# Antibody Fv variants against a rhodanese-related sulfurtransferase

Target, a rhodanese-related sulfurtransferase from Acidobacteriaceae: MPMPNTDHLEWLETWYQEQCNGEWEHSHGVHLDTLDESGWQLTINLTGTSAEHIAPRKLAFDSPAGDWITCTLAGGRFEGSGDPRKLEQIIGVFRRWVDAPAASRP

Starting Fv, with heavy chain (HC) and light chain (LC) each numbered sequentially: VH: QVQLVQSGAEVKKPGASVKVSCKASGYSFSDYMINWVRQAPGQGLEWMGWIIPAFRLTDYAQKVQGRVTMTADTSTSTAYMDLRSLRSDDTAVYYCARSDNDDDNSGMTVWGQGTTVTVSS VL: DIVMTQTPLSLSVTPGQPASISCKSSQSVVDSDGNTVLYWYLQKPGQPPQLLIYEVSNLDSGVPDRFSGSGSGTDFTLKISRVEAEDVGIYYCMQNLNYRYTFGQGTKVEIK

Here is the predicted structure of the unmutated complex.
Amino acid sequence: MPMPNTDHLEWLETWYQEQCNGEWEHSHGVHLDTLDESGWQLTINLTGTSAEHIAPRKLAFDSPAGDWITCTLAGGRFEGSGDPRKLEQIIGVFRRWVDAPAASRP
Amino acid sequence: QVQLVQSGAEVKKPGASVKVSCKASGYSFSDYMINWVRQAPGQGLEWMGWIIPAFRLTDYAQKVQGRVTMTADTSTSTAYMDLRSLRSDDTAVYYCARSDNDDDNSGMTVWGQGTTVTVSS
Amino acid sequence: DIVMTQTPLSLSVTPGQPASISCKSSQSVVDSDGNTVLYWYLQKPGQPPQLLIYEVSNLDSGVPDRFSGSGSGTDFTLKISRVEAEDVGIYYCMQNLNYRYTFGQGTKVEIK
Repeated sequence: MPMPNTDHLEWLETWYQEQCNGEWEHSHGVHLDTLDESGWQLTINLTGTSAEHIAPRKLAFDSPAGDWITCTLAGGRFEGSGDPRKLEQIIGVFRRWVDAPAASRP
Repeated sequence: QVQLVQSGAEVKKPGASVKVSCKASGYSFSDYMINWVRQAPGQGLEWMGWIIPAFRLTDYAQKVQGRVTMTADTSTSTAYMDLRSLRSDDTAVYYCARSDNDDDNSGMTVWGQGTTVTVSS
Repeated sequence: DIVMTQTPLSLSVTPGQPASISCKSSQSVVDSDGNTVLYWYLQKPGQPPQLLIYEVSNLDSGVPDRFSGSGSGTDFTLKISRVEAEDVGIYYCMQNLNYRYTFGQGTKVEIK
């Protein structure tokens, strides 16, 4: 069964546009940086966005093969980091946490 | 109710491959870890690996690294474990088990019924 | 891999008597948050395993209070205050540091 290709970057672009109000985006709303030890860091300020009140969540995995990802959503911020192959997955974690908040789980 | 239902028993020859399915119901399939644990006859439990379907993240036990692939199909809420280059000591009951990395209780709380795989010449 | 060592490997218990199972880890199973990720499972005959105790001493939902867990560092104990017929099976300790699970060898508990 073919799986539809989900474009997390396009989703993030749309989400960002929806949050822009002339104020939020000027206070460093979305930051993407590279890490000193190679990898990605994505930081999103959730205060003043549709995601401000999402319940806290955490995801952290570190494989001996060097695959790793760490994401937290707490205190009005999303912080995601991962190895060089994880940028799309970091965005995907944020998307899923926005679309399916932890408080709505059984 | 939360349920994991596995595919039926398999008989294989050494060198073949086996793919065991684990169909989930009653919860948000993508949000939880699916572990694979096997148990050889008269032996203890051996963790083989896990997948988080939403992120397609996997980790495998060193003993099976290179021989196992764990996948998931979110459209059918089904996890798969594919074990290749089978040997007689791969004869075991294979379980899938759900755990929650986002909860204080991160143990394997829901288990499938098990799938017997027999590898014999 | 973290090796989990259980003793004894087999127990034969008169109904109503206590049972105690030891589990020793080859290294600390305390995670970076300070949680001790030590678990106990029971596998009844012909059934998949079921969780009894998470994080050393917390009973999973629906588990009778005759079960208790204790320990720290690398030494852990499961106790059953009064063994009942439904408690027959194989008990496993498990650690989950960094979600790379390992189980003890199992302790078979039988009724005499």

All structures and binding outcomes here are computed predictions, with no experimental measurements behind them.

Trial 1. The binder with HC Asp31 to Trp is a predicted hit comparable to the parent sequence, the best design so far, which is retained. In CDR-H1, Asp31 forms a salt bridge with target Arg96, whereas Trp lies against target Val93 and Arg96. The pose shifts, HC Tyr32 gains a hydrogen bond to target Arg96, and HC Phe55 reaches target Phe61 and Ile69. These gains may offset the loss of the salt bridge and of contacts from HC Leu57 and Asp59.

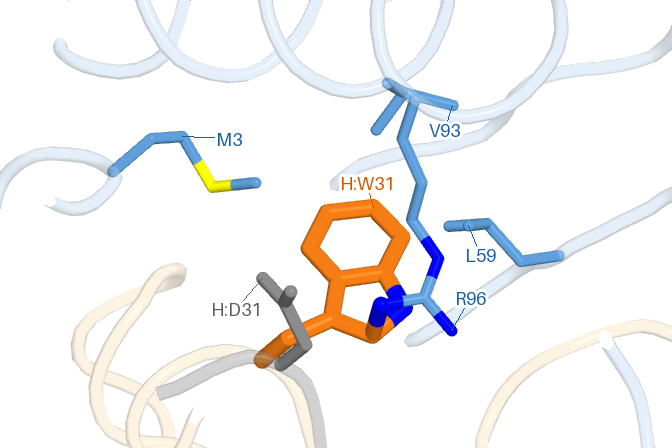
HC Asp31 to Trp near target Val93 and Arg96, with the old binder laid onto the new pose, the old side chain gray, the new one orange and target residues blue. These views use one predicted model apiece and draw its polar contacts as dashes; some don't hold up in repeat predictions, and the text doesn't count them.

Trial 2. The HC Asp31 to Glu variant's predicted grip on the target is looser than before. Glu keeps the negative charge, but the complex cannot be modelled reliably. Its extra methylene may suit the pairing with target Arg96 less well, suggesting that charge alone is insufficient.

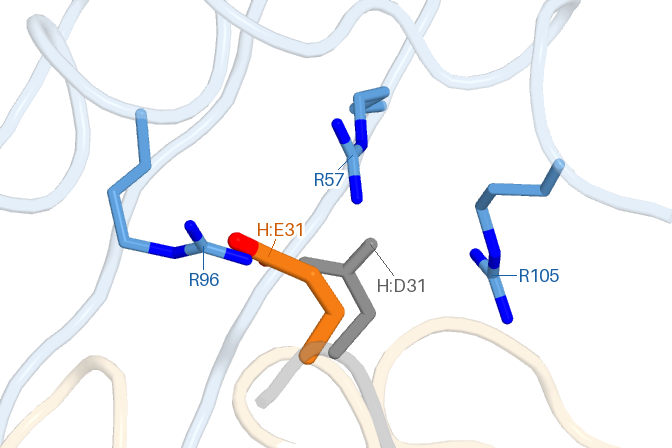
HC Asp31 to Glu, laid onto the earlier pose, with target Arg57, Arg96 and Arg105.

Trial 3. Under HC Asp31 to Ser, computed affinity goes down sharply, and no dependable pose emerges. Ser offers neither the charge of Asp nor the broad surface of Trp, so it probably has little hold on target Arg96. HC Asp31 stays.

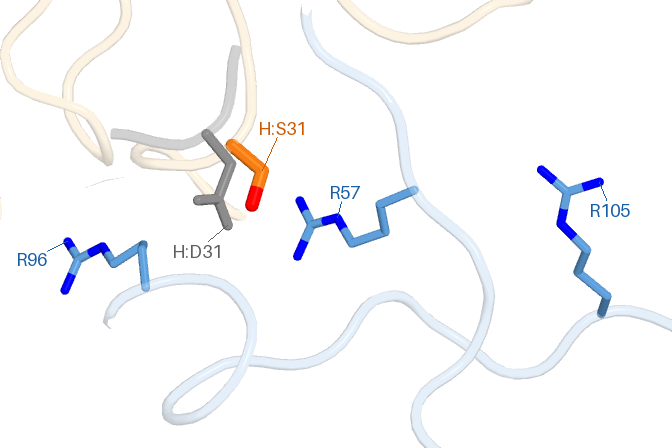
HC Asp31 to Ser, with target Arg57, Arg96 and Arg105.

Trial 4. The binder bearing HC Asp59 to Ala and HC Asp102 to His is predicted to stick to the target worse than the parent sequence. Beforehand, Asp59 in CDR-H2 touches target Ser63, and Asp102 in CDR-H3 forms salt bridges with target Arg57 and Arg105. The variant's placement is uncertain. Losing those bridges is a plausible cost, but neither replacement is tested alone.

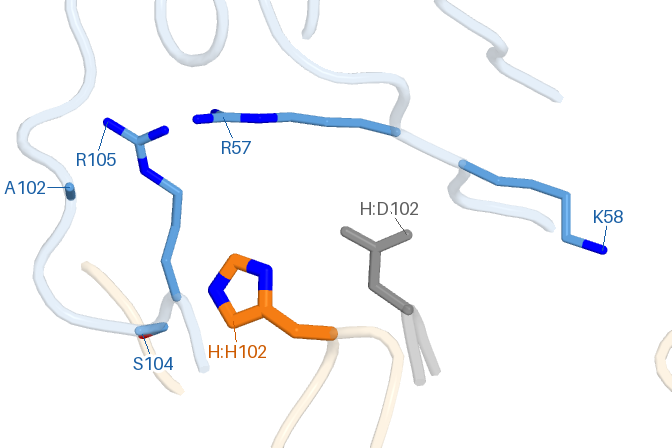
HC Asp102 to His, with target Arg57, Lys58 and Arg105.

Trial 5. Carrying HC Met33 to Arg and LC Arg100 to Pro, the modelled complex appears less stable than that of the parent sequence. HC Met33 originally rests against target Phe61, and LC Arg100 against target Pro64; the new contacts cannot be assigned with confidence. A charge beside the aromatic ring, a proline constraining CDR-L3, or both could be responsible.

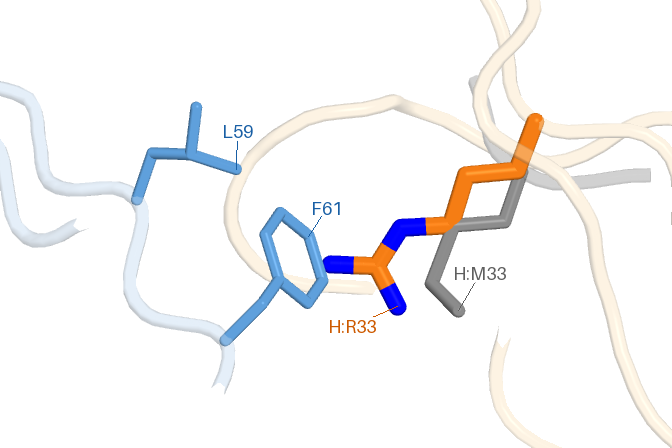
HC Met33 to Arg, with target Leu59 and Phe61.

Trial 6. Next to the parent sequence, the variant with HC Leu57 to Met and HC Asp104 to Val is predicted to bind better, and both replacements are carried forward. In CDR-H2, Leu57 touches target Ile69 and Lys86, while the flexible Met reaches target Phe61, Asp67 and Lys86. In CDR-H3, Val104 meets target Arg105, where Asp had no lasting contact. The pose shifts: HC Phe55 gains target Phe61 and Ile69, HC Asp59 leaves target Ser63, and HC Arg56 approaches the like-charged target Arg85. Fuller burial of target Phe61 may explain the gain, which cannot be credited to either replacement alone.

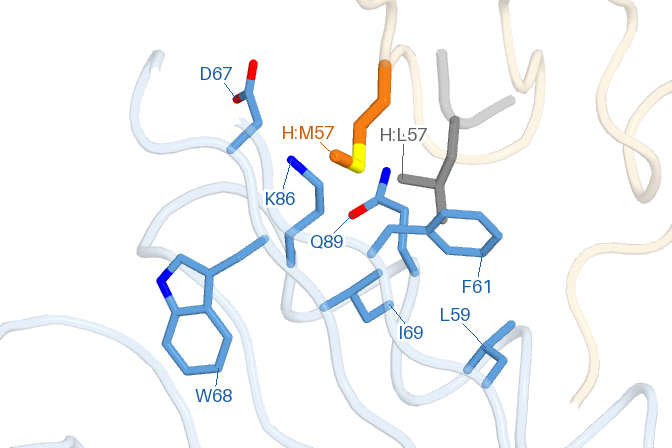
HC Leu57 to Met, with target Phe61, Asp67, Ile69 and Lys86.

Trial 7. The binder with HC Ile52 to Asp is a far weaker predicted hit than the parent sequence. Ile52 in CDR-H2 is one of the nonpolar side chains surrounding target Phe61, and the variant has no reliable pose. Asp probably removes that packing while placing a charge where it is costly to bury.

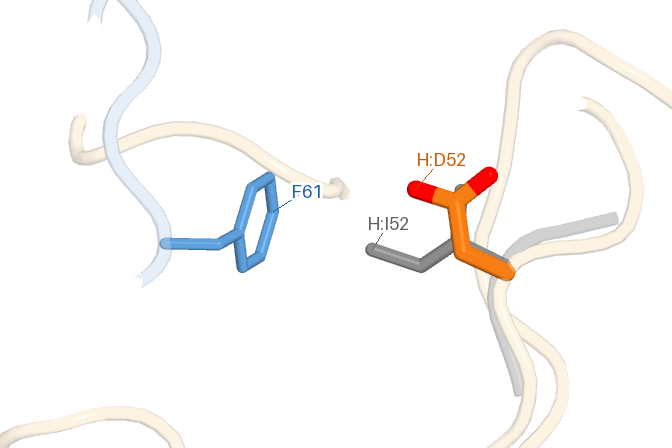
HC Ile52 to Asp, laid onto the earlier pose, with target Phe61.

Trial 8. The HC Phe55 to Tyr variant's modelled grip is about as tight as before, and Phe stays. In CDR-H2, either ring contacts target Leu59, Phe61, Ile69 and Val93. Tyr gives up target Gln89 and hydrogen-bonds to target Arg96. Elsewhere, HC Asp31 loses a backbone hydrogen bond to that arginine, and HC Asp103 gains a salt bridge with target Arg57. The shared aromatic packing seems to matter more than these polar exchanges.

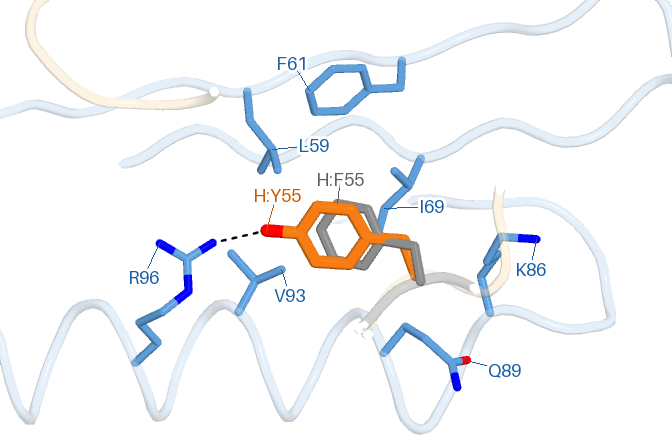
HC Phe55 to Tyr, with target Leu59, Phe61, Ile69, Val93 and Arg96.

Trial 9. Under HC Asp102 to Phe, predicted affinity holds roughly steady, and the parent sequence is unchanged. Asp102, which now bridges to target Arg57 and Arg96, gives way to a ring lying against target Leu59, Val93 and Arg96, with a backbone hydrogen bond to target Trp97. Target Arg96 also gains a hydrogen bond with HC Tyr32 and loses its contacts with HC Asp31. Nonpolar contact apparently compensates for the lost charge pairing.

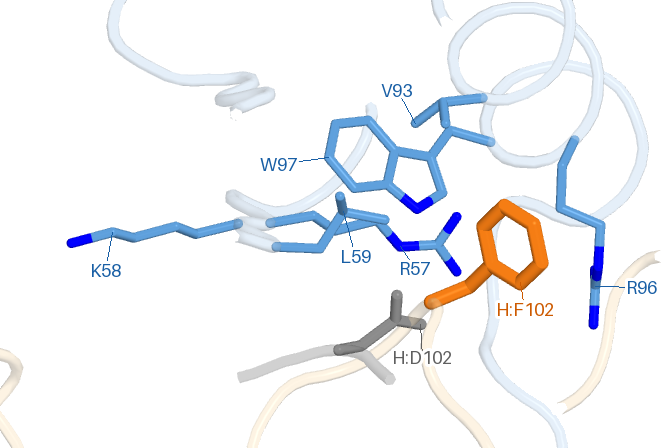
HC Asp102 to Phe, with target Arg57, Leu59, Val93, Arg96 and Trp97.

Trial 10. The binder bearing HC Asp102 to Ser is expected to stick worse than the parent sequence. Ser hydrogen-bonds to target Arg57 and touches target Leu59 and Trp97, but both salt bridges disappear. The outcome is poorer even though HC Arg56 no longer sits close to target Arg85. As at HC position 31, a small neutral residue seems unable to match either Asp or a large ring.

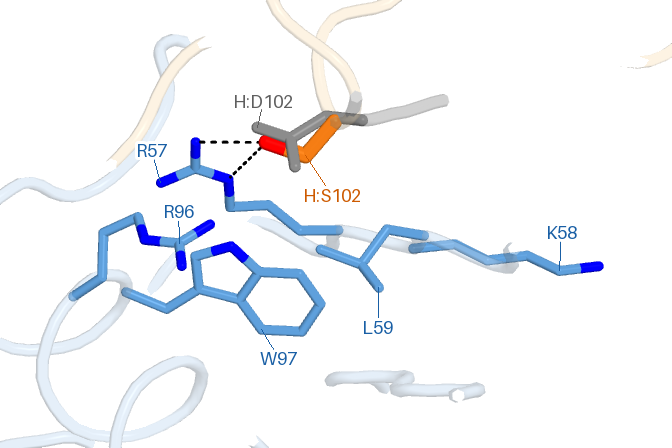
HC Asp102 to Ser, with target Arg57, Leu59, Arg96 and Trp97.

Trial 11. With HC Met57 to Lys and HC Asp103 to Gln, the computed complex appears far less stable than that of the parent sequence. Met57 contacts target Phe61, Asp67 and Lys86, while Asp103 lies against target Lys58 and shares a backbone-to-backbone hydrogen bond with it. The variant yields no trustworthy pose. A lysine near target Phe61 and Lys86 may be unfavorable, but its effect cannot be separated from that of Gln.

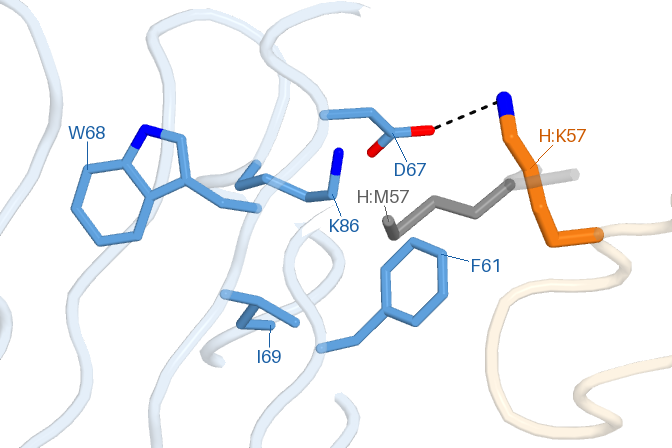
HC Met57 to Lys, with target Phe61, Asp67 and Lys86.

Trial 12. Next to the parent sequence, the variant with HC Asn101 to Lys and HC Val104 to Ile is predicted to bind worse. Asn101 in CDR-H3 touches target Phe61, whereas Lys sits near the positive target Arg96. Ile104 does not keep the contact with target Arg105. HC Asp31 loses its backbone hydrogen bond to target Arg96, although LC Tyr99 gains a hydrogen bond to the backbone of target Ala60. Charge repulsion is a plausible cause, but either replacement may contribute.

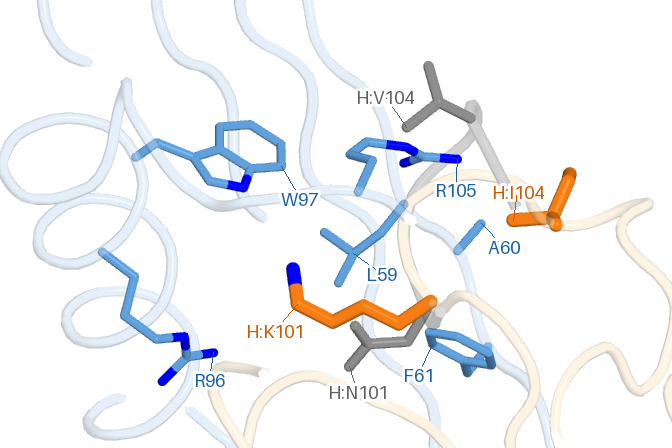
HC Asn101 to Lys and HC Val104 to Ile, with target Phe61, Arg96 and Arg105.

Trial 13. The binder with HC Met57 to Glu is a much weaker predicted hit than the parent sequence, and its pose is unresolved. Glu could in principle pair with target Lys86, but the site Met occupies also borders target Phe61 and Asp67. Together with trial 11, this suggests that the position prefers a nonpolar side chain to either charge.

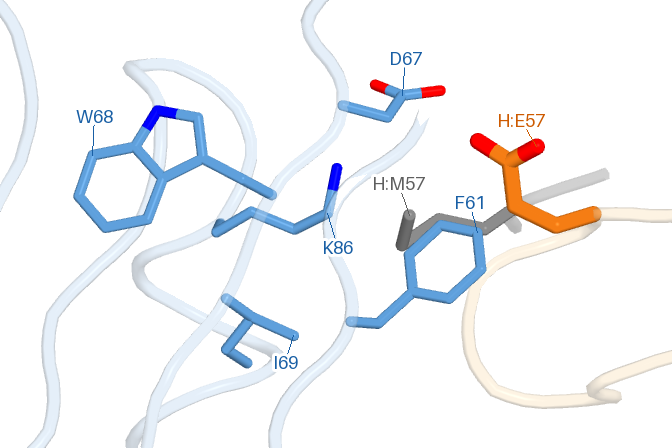
HC Met57 to Glu, with target Phe61, Asp67 and Lys86.

Trial 14. The LC Tyr99 to Trp variant's predicted grip is tighter than before, and it becomes the parent sequence. Both CDR-L3 side chains rest against target Phe61, and HC Asp103 gains a salt bridge with target Arg57. The larger indole may cover the target ring more fully, although the contacts alone do not establish this.

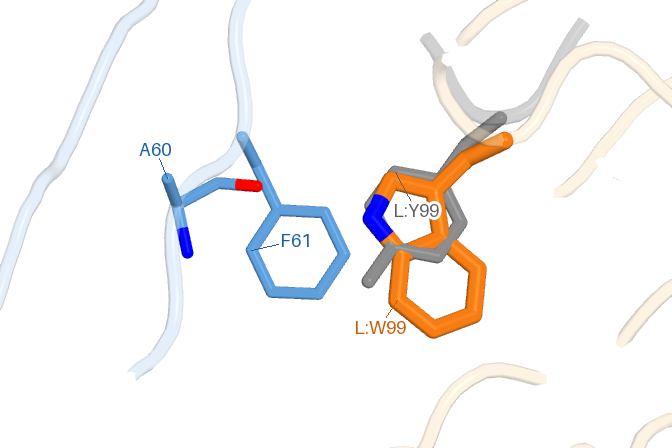
LC Tyr99 to Trp, with target Ala60 and Phe61.

Trial 15. Under HC Asn101 to Val, computed affinity goes up, and the replacement is kept. Both residues touch target Phe61, but Val presents a nonpolar surface that probably suits the ring better than an amide does. HC Asp102 gains a hydrogen bond to target Trp97. The salt bridge between HC Asp103 and target Arg57 is lost, which suggests it is dispensable.

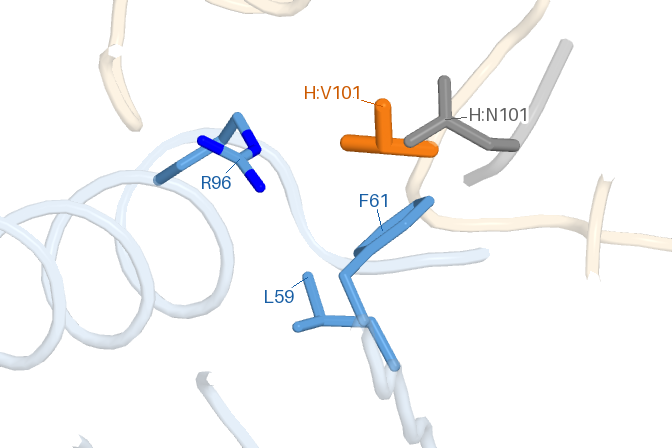
HC Asn101 to Val, with target Leu59, Phe61 and Arg96.

Trial 16. The binder bearing HC Val101 to Lys is predicted to stick far worse than the parent sequence. Val contacts target Phe61, while Lys finds no consistent partner. The pose shifts, and HC Asp102 trades its hydrogen bond and packing with target Trp97 for contact with target Leu59. A long, charged side chain appears to fit poorly here, consistent with trial 12.

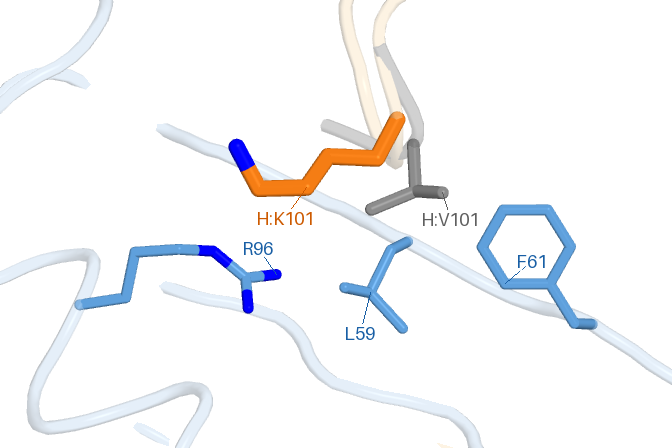
HC Val101 to Lys, with target Leu59, Phe61 and Arg96.

The best design overall is that of trial 15, combining HC Leu57 to Met, HC Asn101 to Val, HC Asp104 to Val and LC Tyr99 to Trp. It is predicted to bind far better than the starting Fv, and its interface is modelled with confidence.

Final sequence: VH: QVQLVQSGAEVKKPGASVKVSCKASGYSFSDYMINWVRQAPGQGLEWMGWIIPAFRMTDYAQKVQGRVTMTADTSTSTAYMDLRSLRSDDTAVYYCARSDVDDVNSGMTVWGQGTTVTVSS VL: DIVMTQTPLSLSVTPGQPASISCKSSQSVVDSDGNTVLYWYLQKPGQPPQLLIYEVSNLDSGVPDRFSGSGSGTDFTLKISRVEAEDVGIYYCMQNLNWRYTFGQGTKVEIK

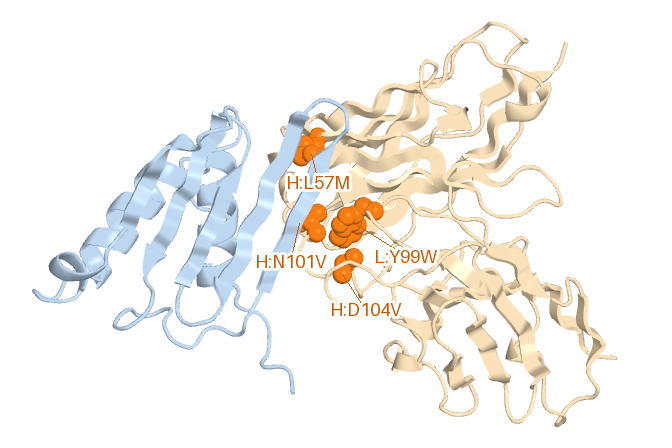
The whole final complex, with the target pale blue, the binder pale orange and side chains that differ from the start as orange spheres.

The predictions favor a nonpolar enclosure around target Phe61, built from HC Met33, Trp50, Ile52, Phe55, Met57 and Val101 together with LC Trp99. Val is preferred to Asn at HC 101, and Trp to Tyr at LC 99. HC 55 accepts Phe or Tyr, either of which also covers target Leu59, Ile69 and Val93. HC Met57 and Val104 outrank the starting residues as a pair, though Val104 is not among the final contacts.

Around this core, the predictions favor aspartates facing basic residues: HC Asp31 with target Arg96, HC Asp102 with target Arg57 and Arg96, and the unvaried LC Asp33 with target Lys58. Trp at HC 31 or Phe at HC 102 serves about equally well. The choices to avoid are Ser at either position, Glu at HC 31 and, above all, charged side chains beside target Phe61, as with Asp at HC 52, Glu at HC 57 and Lys at HC 101.